# Fitting a minibinder to a VapC ribonuclease

How do you cover greasy leucine and phenylalanine side chains when arginines and exposed backbone sit right beside them? Burying hydrocarbon pays, but polar groups that lose their water need new partners. That is the problem at this site on a VapC toxin family PIN domain ribonuclease from Burkholderiales. All structures and binding outcomes here are computer predictions, not assay measurements.

Target sequence: MEPAVSLFLDACTLIYRFEGAAPFRTAAVDLLAQLTAPQASAELLVSRLSVLECRVKPLREGNAALLKRYDDFFAAVRIVELSAVVVDAATQLRARYGLKTPDALQAACAFAASERPVFVTADAGFTKVAGLDVRLISQV

Starting 68-residue binder: MSRKLKIYFKALINLATDINPEEIKENKDYFKEDVKKTYEELKKSGLSKEYLEALEEAAKEILEELDQ

Folding the sequences together gives this model.
């Protein structure tokens, strides 16, 4: 049985969930619980860029516990690589929608992994991207 | 049961529950209850036998870790 839903999580979503203060962490948990509760077989996806972004601070600060928490999570999910195809798609998305380069790479990874990605983020700038089913963490 | 599937379900439960390691000592029963609720919601999706076994083992491991 194939998963019915592919959930692509950008870096801010992971940062909110794993190291955010309330109310940012609570908002991320609430949305993620809502999206996963009816679909236990949902596919979880992240970009290799998010692996980079999440690991910088715990490495700089020597926070081994947080680093392990992220690395355990990344070992459990599908990581979309920043291939030439992804970079080419990000170029087109940036040209079309005016996304900054990190955002264009995130969206390109989501499209590379799924025909109909559900894209979880705190950045409303993604809502203009056609074909991307954006689910926003509540702003506080 | 696939070890990878269990690891996936542990990640899913941890993503969908508000467990905070810095608060575990004072809030253990609350976090355990939240894990159990999340497990029950995921179970409702009609999982195959292999998936359900992995989900159950993932929830058990998280609950055991909270007791430590």
């Amino acid at each position: 049985m194939e998963p019915a839903v592919s959930l692509f999580l950008d870096a801010c979503t992971l940062i909110y969930r794993f190291e955010g203060a309330a109310p940012f962490r609570t908002a991320a948990v609430d949305l993620l619980a809502q999206l996963t509760a009816p679909q236990a077989s949902a596919e979880l996806l992240v970009s290799r860029l998010s692996v980079l972004e999440c690991r910088v601070k715990p490495l700089r600060e020597g926070n081994a516990a947080l680093l392990k928490r992220y690395d355990d999570f990344f070992a459990a999910v599908r990581i979309v690589e920043l291939s030439a195809v992804v970079v080419d798609a990000a170029t087109q998305l940036r040209a079309r929608y005016g996304l900054k380069t990190p955002d264009a790479l995130q969206a390109a990874c989501a499209f590379a992994a799924s025909e109909r990605p559900v894209f979880v983020t705190a950045d409303a700038g993604f809502t203009k991207v056609a074909g991307l089913d954006v689910r926003l963490i509540s702003q506080v | 049961m696939s070890r990878k599937l269990k690891i996936y379900f542990k990640a899913l439960i941890n993503l969908a529950t508000d467990i905070n390691p810095e608060e575990i000592k004072e809030n253990k029963d609350y976090f355990k209850e939240d894990v159990k609720k999340t497990y029950e919601e995921l179970k409702k999706s009609g999982l195959s036998k292999e998936y359900l076994e992995a989900l159950e083992e993932a929830a058990k491991e998280i609950l055991e870790e909270l007791d430590q």

The starting binder has no reliably predicted position on the target. Each round mutates the parent sequence, meaning the best binder so far.

## Round 1: P21D

Our calculations indicate that P21D is neutral toward complex formation. Asp21, in binder helix 2, forms a salt bridge with target Arg69, but this sensible charge pairing brings no overall gain. Pro21 stays.

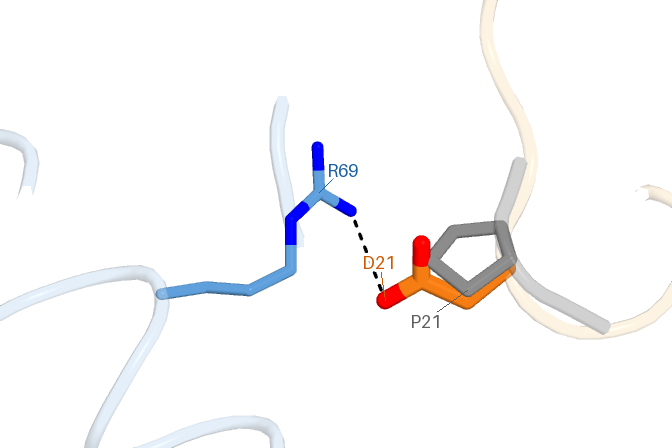
P21D beside target Arg69, with the old side chain gray, the new one orange and target residues blue. Each close-up shows one of several predicted models, with close polar atoms joined by dashes; some don't hold up in repeat predictions, and the text doesn't count them.

## Round 2: T17I

With T17I, the binder is predicted to bind less tightly. Helix 1 trades a hydroxyl for more hydrocarbon, but neither version docks convincingly, so contacts cannot explain the drop.

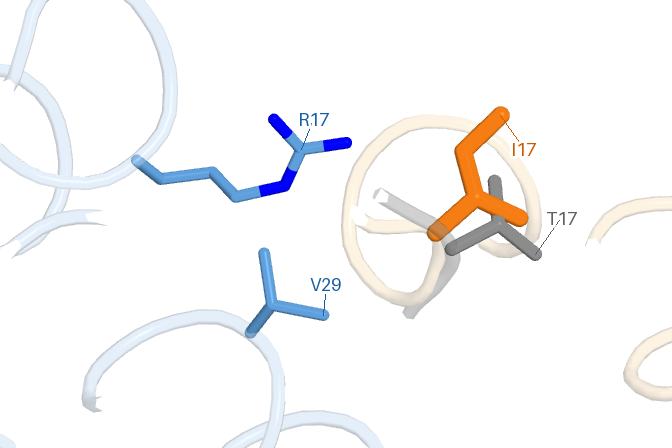
T17I with target Arg17 and Val29.

## Round 3: I7F

The computed binding outlook for I7F is likely neutral. An aromatic ring here on helix 1 leaves the binder's placement unresolved, and the starting design remains the parent sequence.

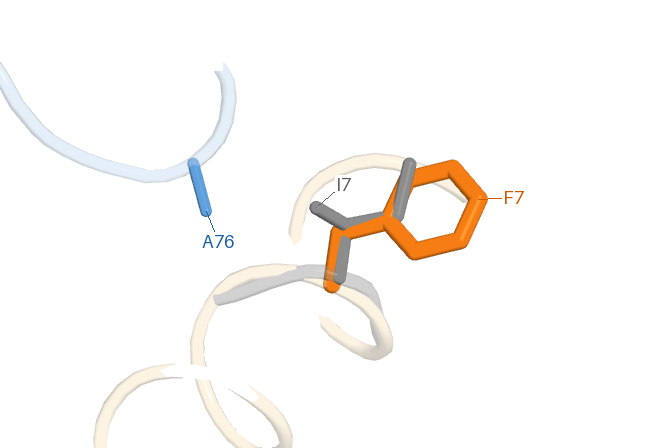
I7F with target Ala76.

## Round 4: L42Y+Y51W

Our calculations indicate that L42Y+Y51W strongly favors complex formation. The binder now takes a defined position. Its Tyr42, in helix 2, hydrogen-bonds to target Thr36 and rests against Thr36, Ala37 and Ala40, while its Trp51, in helix 3, lies against target Ser41.

Tyrosine plausibly suits this patch by offering a flat face to small side chains and a hydroxyl to a polar partner, though this round cannot divide the credit. Both mutations enter the parent sequence.

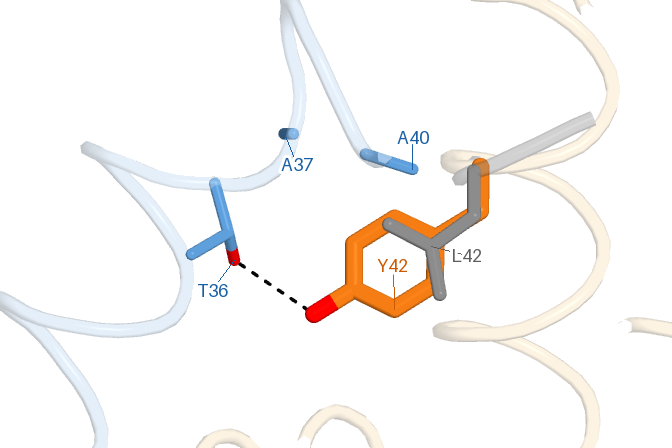
L42Y with target Thr36, Ala37 and Ala40.

## Round 5: L15Y

With L15Y, the modelled binder appears to bind far less tightly. Leu15, in helix 1, nestles among target Leu9, Phe18, Leu32, Leu44 and Phe73, with a backbone hydrogen bond to target Arg17. Tyrosine leaves no dependable docking, probably because its ring and hydroxyl fit this oily pocket poorly. Leu15 stays.

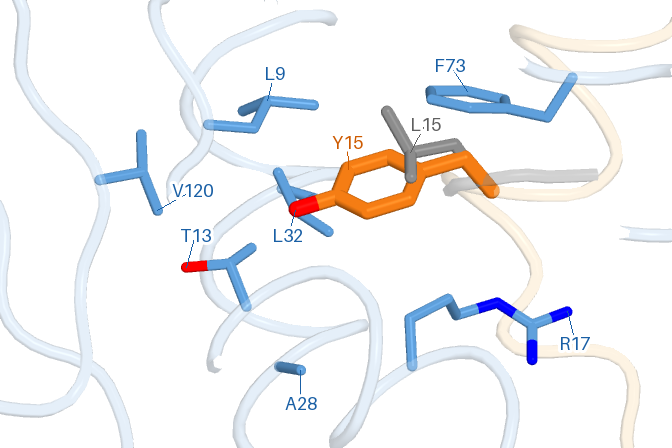
L15Y laid onto the parent's pose, with target Leu9, Thr13, Arg17, Ala28, Leu32, Phe73 and Val120.

## Round 6: N14K+D34K

The predicted binding outlook for N14K+D34K is strongly negative. Binder position 14, in helix 1, keeps its backbone hydrogen bond to target Arg17, and position 34, in helix 2, has no lasting target contact either way. Elsewhere, binder Tyr8 loses its hydrogen bond to the target Ala40 backbone, and binder Ala11 and Leu15 leave target Phe73 and Leu9, respectively. Binder Asp18 gains contact with target Val29.

Added positive charge may be unwelcome at an arginine-bearing site, but neither mutation can be blamed individually. Both are dropped.

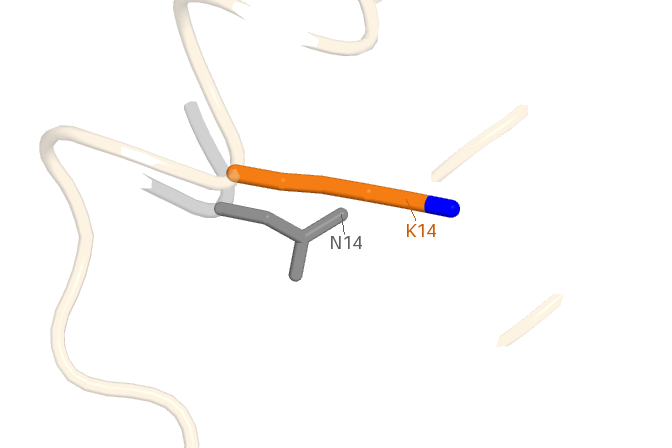
N14K, with no target residue close enough to draw.

## Round 7: A16V

Our calculations indicate that A16V disfavors complex formation. Ala16, in helix 1, touches target Ala33; valine also reaches Leu32, and binder Asp18 picks up target Thr26 and Val29. However, binder Tyr8 again loses its bond to target Ala40, while binder Ala11 and Tyr42 leave target Phe73 and Ala37. The branched side chain may nudge the helix out of its seat, and Ala16 stays.

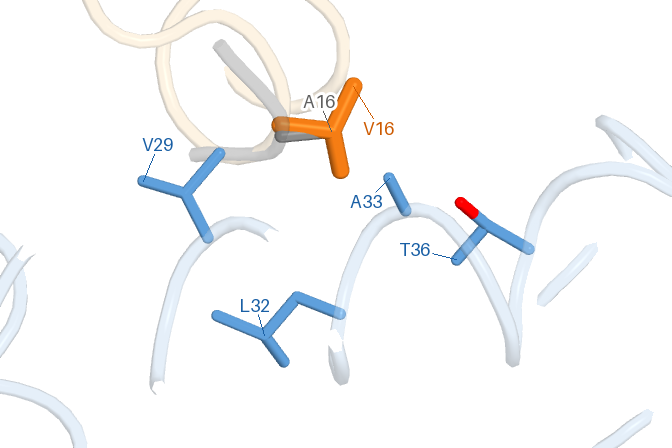
A16V with target Val29, Leu32, Ala33 and Thr36.

## Round 8: Y42I

With Y42I, the binder is expected to bind much less tightly. Isoleucine still meets target Ala37 and Ala40 but gives up both packing and hydrogen bonding with Thr36. Binder Phe9 and Leu12 also come away from target Ala40. Hydrophobicity without tyrosine's reach and hydroxyl seems insufficient, and Tyr42 is retained.

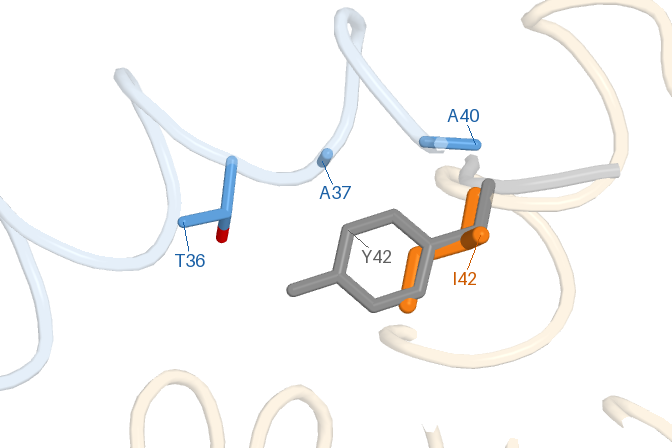
Y42I with target Thr36, Ala37 and Ala40.

## Round 9: N20D+Y42L

The computed binding outlook for N20D+Y42L is very poor. In the parent sequence, loop residue Asn20 leans on target Arg25 and Tyr42 bonds to target Thr36; the double mutant cannot be placed reliably. Losing tyrosine is a reasonable suspect after round 8, but Asp20 may contribute. Neither mutation is kept.

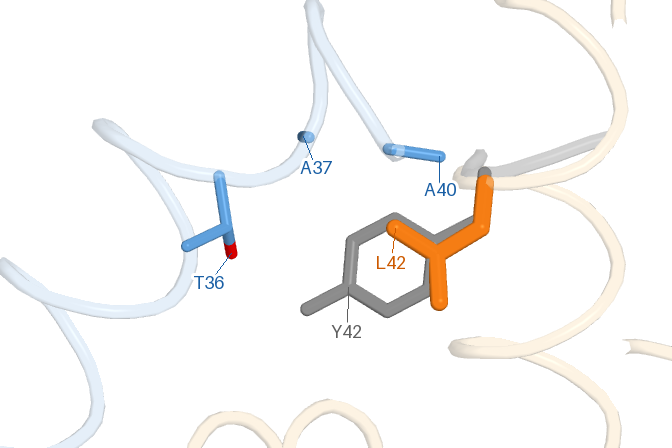
Y42L with target Thr36, Ala37 and Ala40.

## Round 10: W51S

Our calculations indicate that W51S is roughly neutral toward complex formation. Serine gives up tryptophan's contact with target Ser41. Binder Leu15 loses its backbone bond to target Arg17, while binder Asp18 gains a hydrogen bond to target Thr26. The large ring looks dispensable, pointing to Tyr42 as the main contributor in round 4. With nothing gained, Trp51 stays.

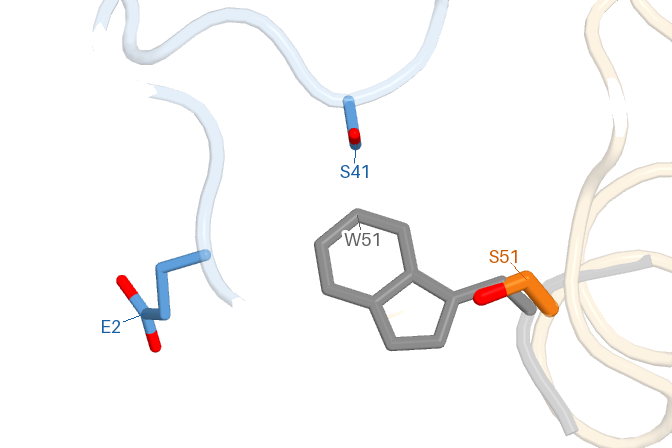
W51S with target Glu2 and Ser41.

## Round 11: L12Y

With L12Y, predicted binding is far weaker. Leu12, in helix 1, fits against target Thr36, Ala40 and Leu44, whereas the mutant has no well-defined placement. Binder Tyr42 already occupies part of that surface, so another ring may overcrowd it. Leu12 is retained.

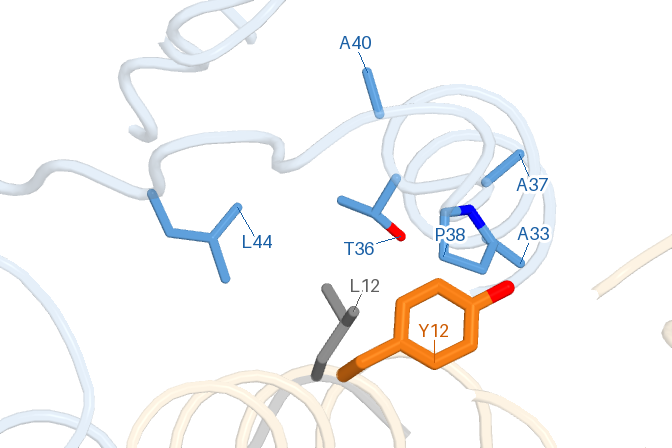
L12Y with target Ala33, Thr36, Ala37, Pro38, Ala40 and Leu44.

## Round 12: L15A

The modelled binding outlook for L15A is strongly negative. Reliable docking disappears, presumably because a methyl group cannot fill the hydrophobic pocket that leucine occupies. Together with L15Y, this suggests a narrow size preference. The parent sequence is unchanged.

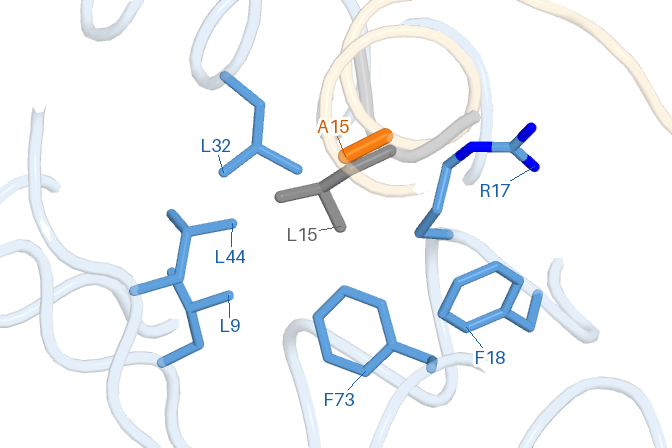
L15A laid onto the parent's pose, with target Leu9, Arg17, Phe18, Leu32, Leu44 and Phe73.

## Round 13: D18G

Our calculations indicate that D18G favors complex formation. Asp18, in the loop after helix 1, forms a salt bridge with target Arg25, whereas glycine only grazes target Arg17 and Val29.

The gains lie along helix 1: binder Lys4 hydrogen-bonds to the backbone of target Ala75, binder Ile7 settles against that alanine, and binder Asn14 adds a hydrogen bond to target Arg17. In exchange, binder Leu15 loses target Leu9 and its backbone bond to Arg17, and binder Ala16 leaves target Ala33. Glycine's backbone freedom may let the helix seat better overall. Gly18 joins the parent sequence.

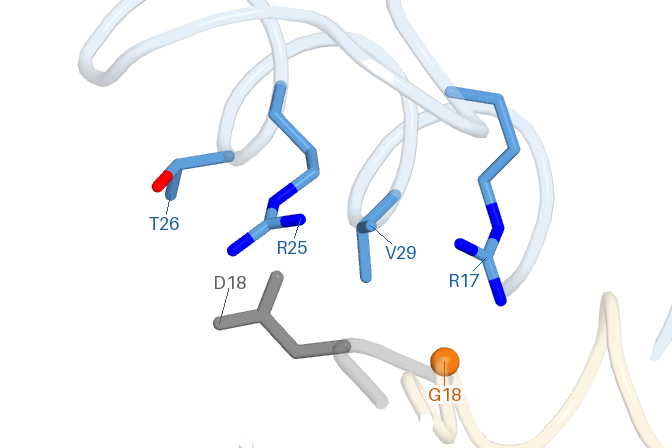
D18G with target Arg17, Arg25, Thr26 and Val29.

## Round 14: D29E

With D29E, the modelled binder appears to bind about as tightly. This helix 2 position keeps its charge, and neither side chain consistently reaches the target. Asp29 stays.

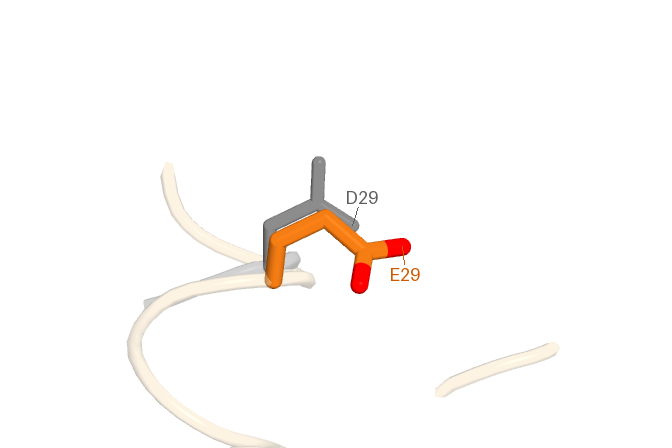
D29E, with no target residue near enough to show.

## Round 15: I19W+E41A

The predicted binding outlook for I19W+E41A is likely negative. The backbone of binder loop residue Ile19 hydrogen-bonds to target Arg17 and Arg69; tryptophan keeps only the Arg17 link. In helix 2, alanine removes Glu41's glancing contact with target Ala37 and Pro38. Binder Tyr8 gains packing against target Ala42. The lost Arg69 bond may matter, but the mutations' effects cannot be separated, and both are discarded.

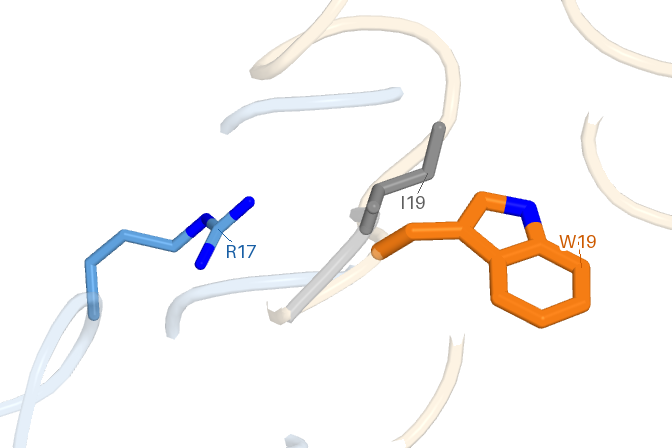
I19W with target Arg17.

## Round 16: L15F+E22T

Our calculations indicate that L15F+E22T strongly disfavors complex formation. In the parent sequence, Leu15 contacts target Leu32, Thr36, Leu44 and Phe73, and Glu22, in helix 2, forms a salt bridge with target Arg25. The mutant has no trustworthy bound arrangement. Pocket crowding, the lost charge pair or both could be responsible, and neither mutation is kept.

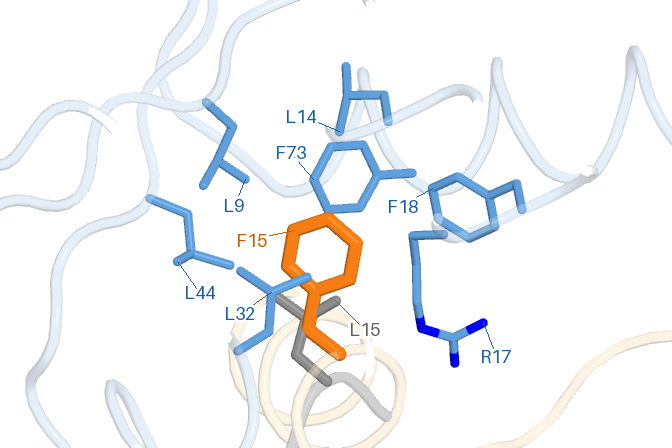
L15F with target Leu9, Leu14, Arg17, Phe18, Leu32, Leu44 and Phe73.

## Round 17: Y42L

With Y42L, the binder is predicted to bind far less tightly. Tyr42 now hydrogen-bonds to the target Thr36 backbone and covers Ala37, Gln39 and Ala40; leucine reaches only Ala40. Binder Leu12 also loses target Leu44, and binder Ala16 loses its packing and backbone bond with target Thr36. Tyrosine thus seems to support helix 1 as well as making its own contacts, and it stays.

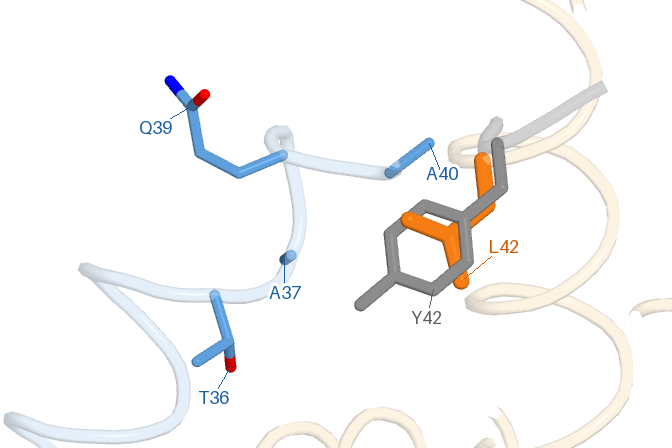
Y42L with target Thr36, Ala37, Gln39 and Ala40.

## What this target wants from a binder

The best design carries D18G+L42Y+Y51W, and its predicted binding is far better than the starting design's.

Final sequence: MSRKLKIYFKALINLATGINPEEIKENKDYFKEDVKKTYEEYKKSGLSKEWLEALEEAAKEILEELDQ

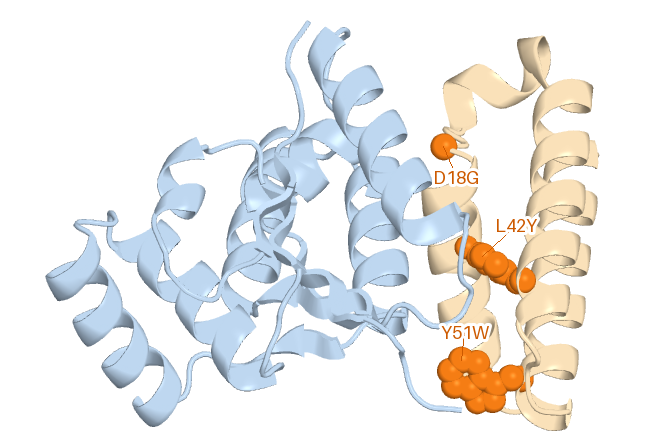
The final complex, with the target pale blue, the binder pale orange and side chains that differ from the start as orange spheres.

The predictions favor a helix presenting Leu12 and Leu15 to the hydrophobic surface around target Leu44, with a small alanine at binder position 16. At binder position 42 they favor tyrosine, whose ring and hydroxyl engage the target from Thr36 to Ala40.

Around this core, the favored model satisfies polar groups. Binder Lys4 and Tyr8 bond to target backbone, binder Asn14, Ile19 and Asn20 engage target Arg17 or Arg69, and binder Glu22 and Glu23 pair with target Arg25. Glycine is preferred to aspartate at binder position 18, even at the cost of a salt bridge, while position 51 tolerates a much smaller residue.

The predictions argue against tyrosine at binder position 12, tyrosine or alanine at 15, valine at 16, and leucine or isoleucine at 42.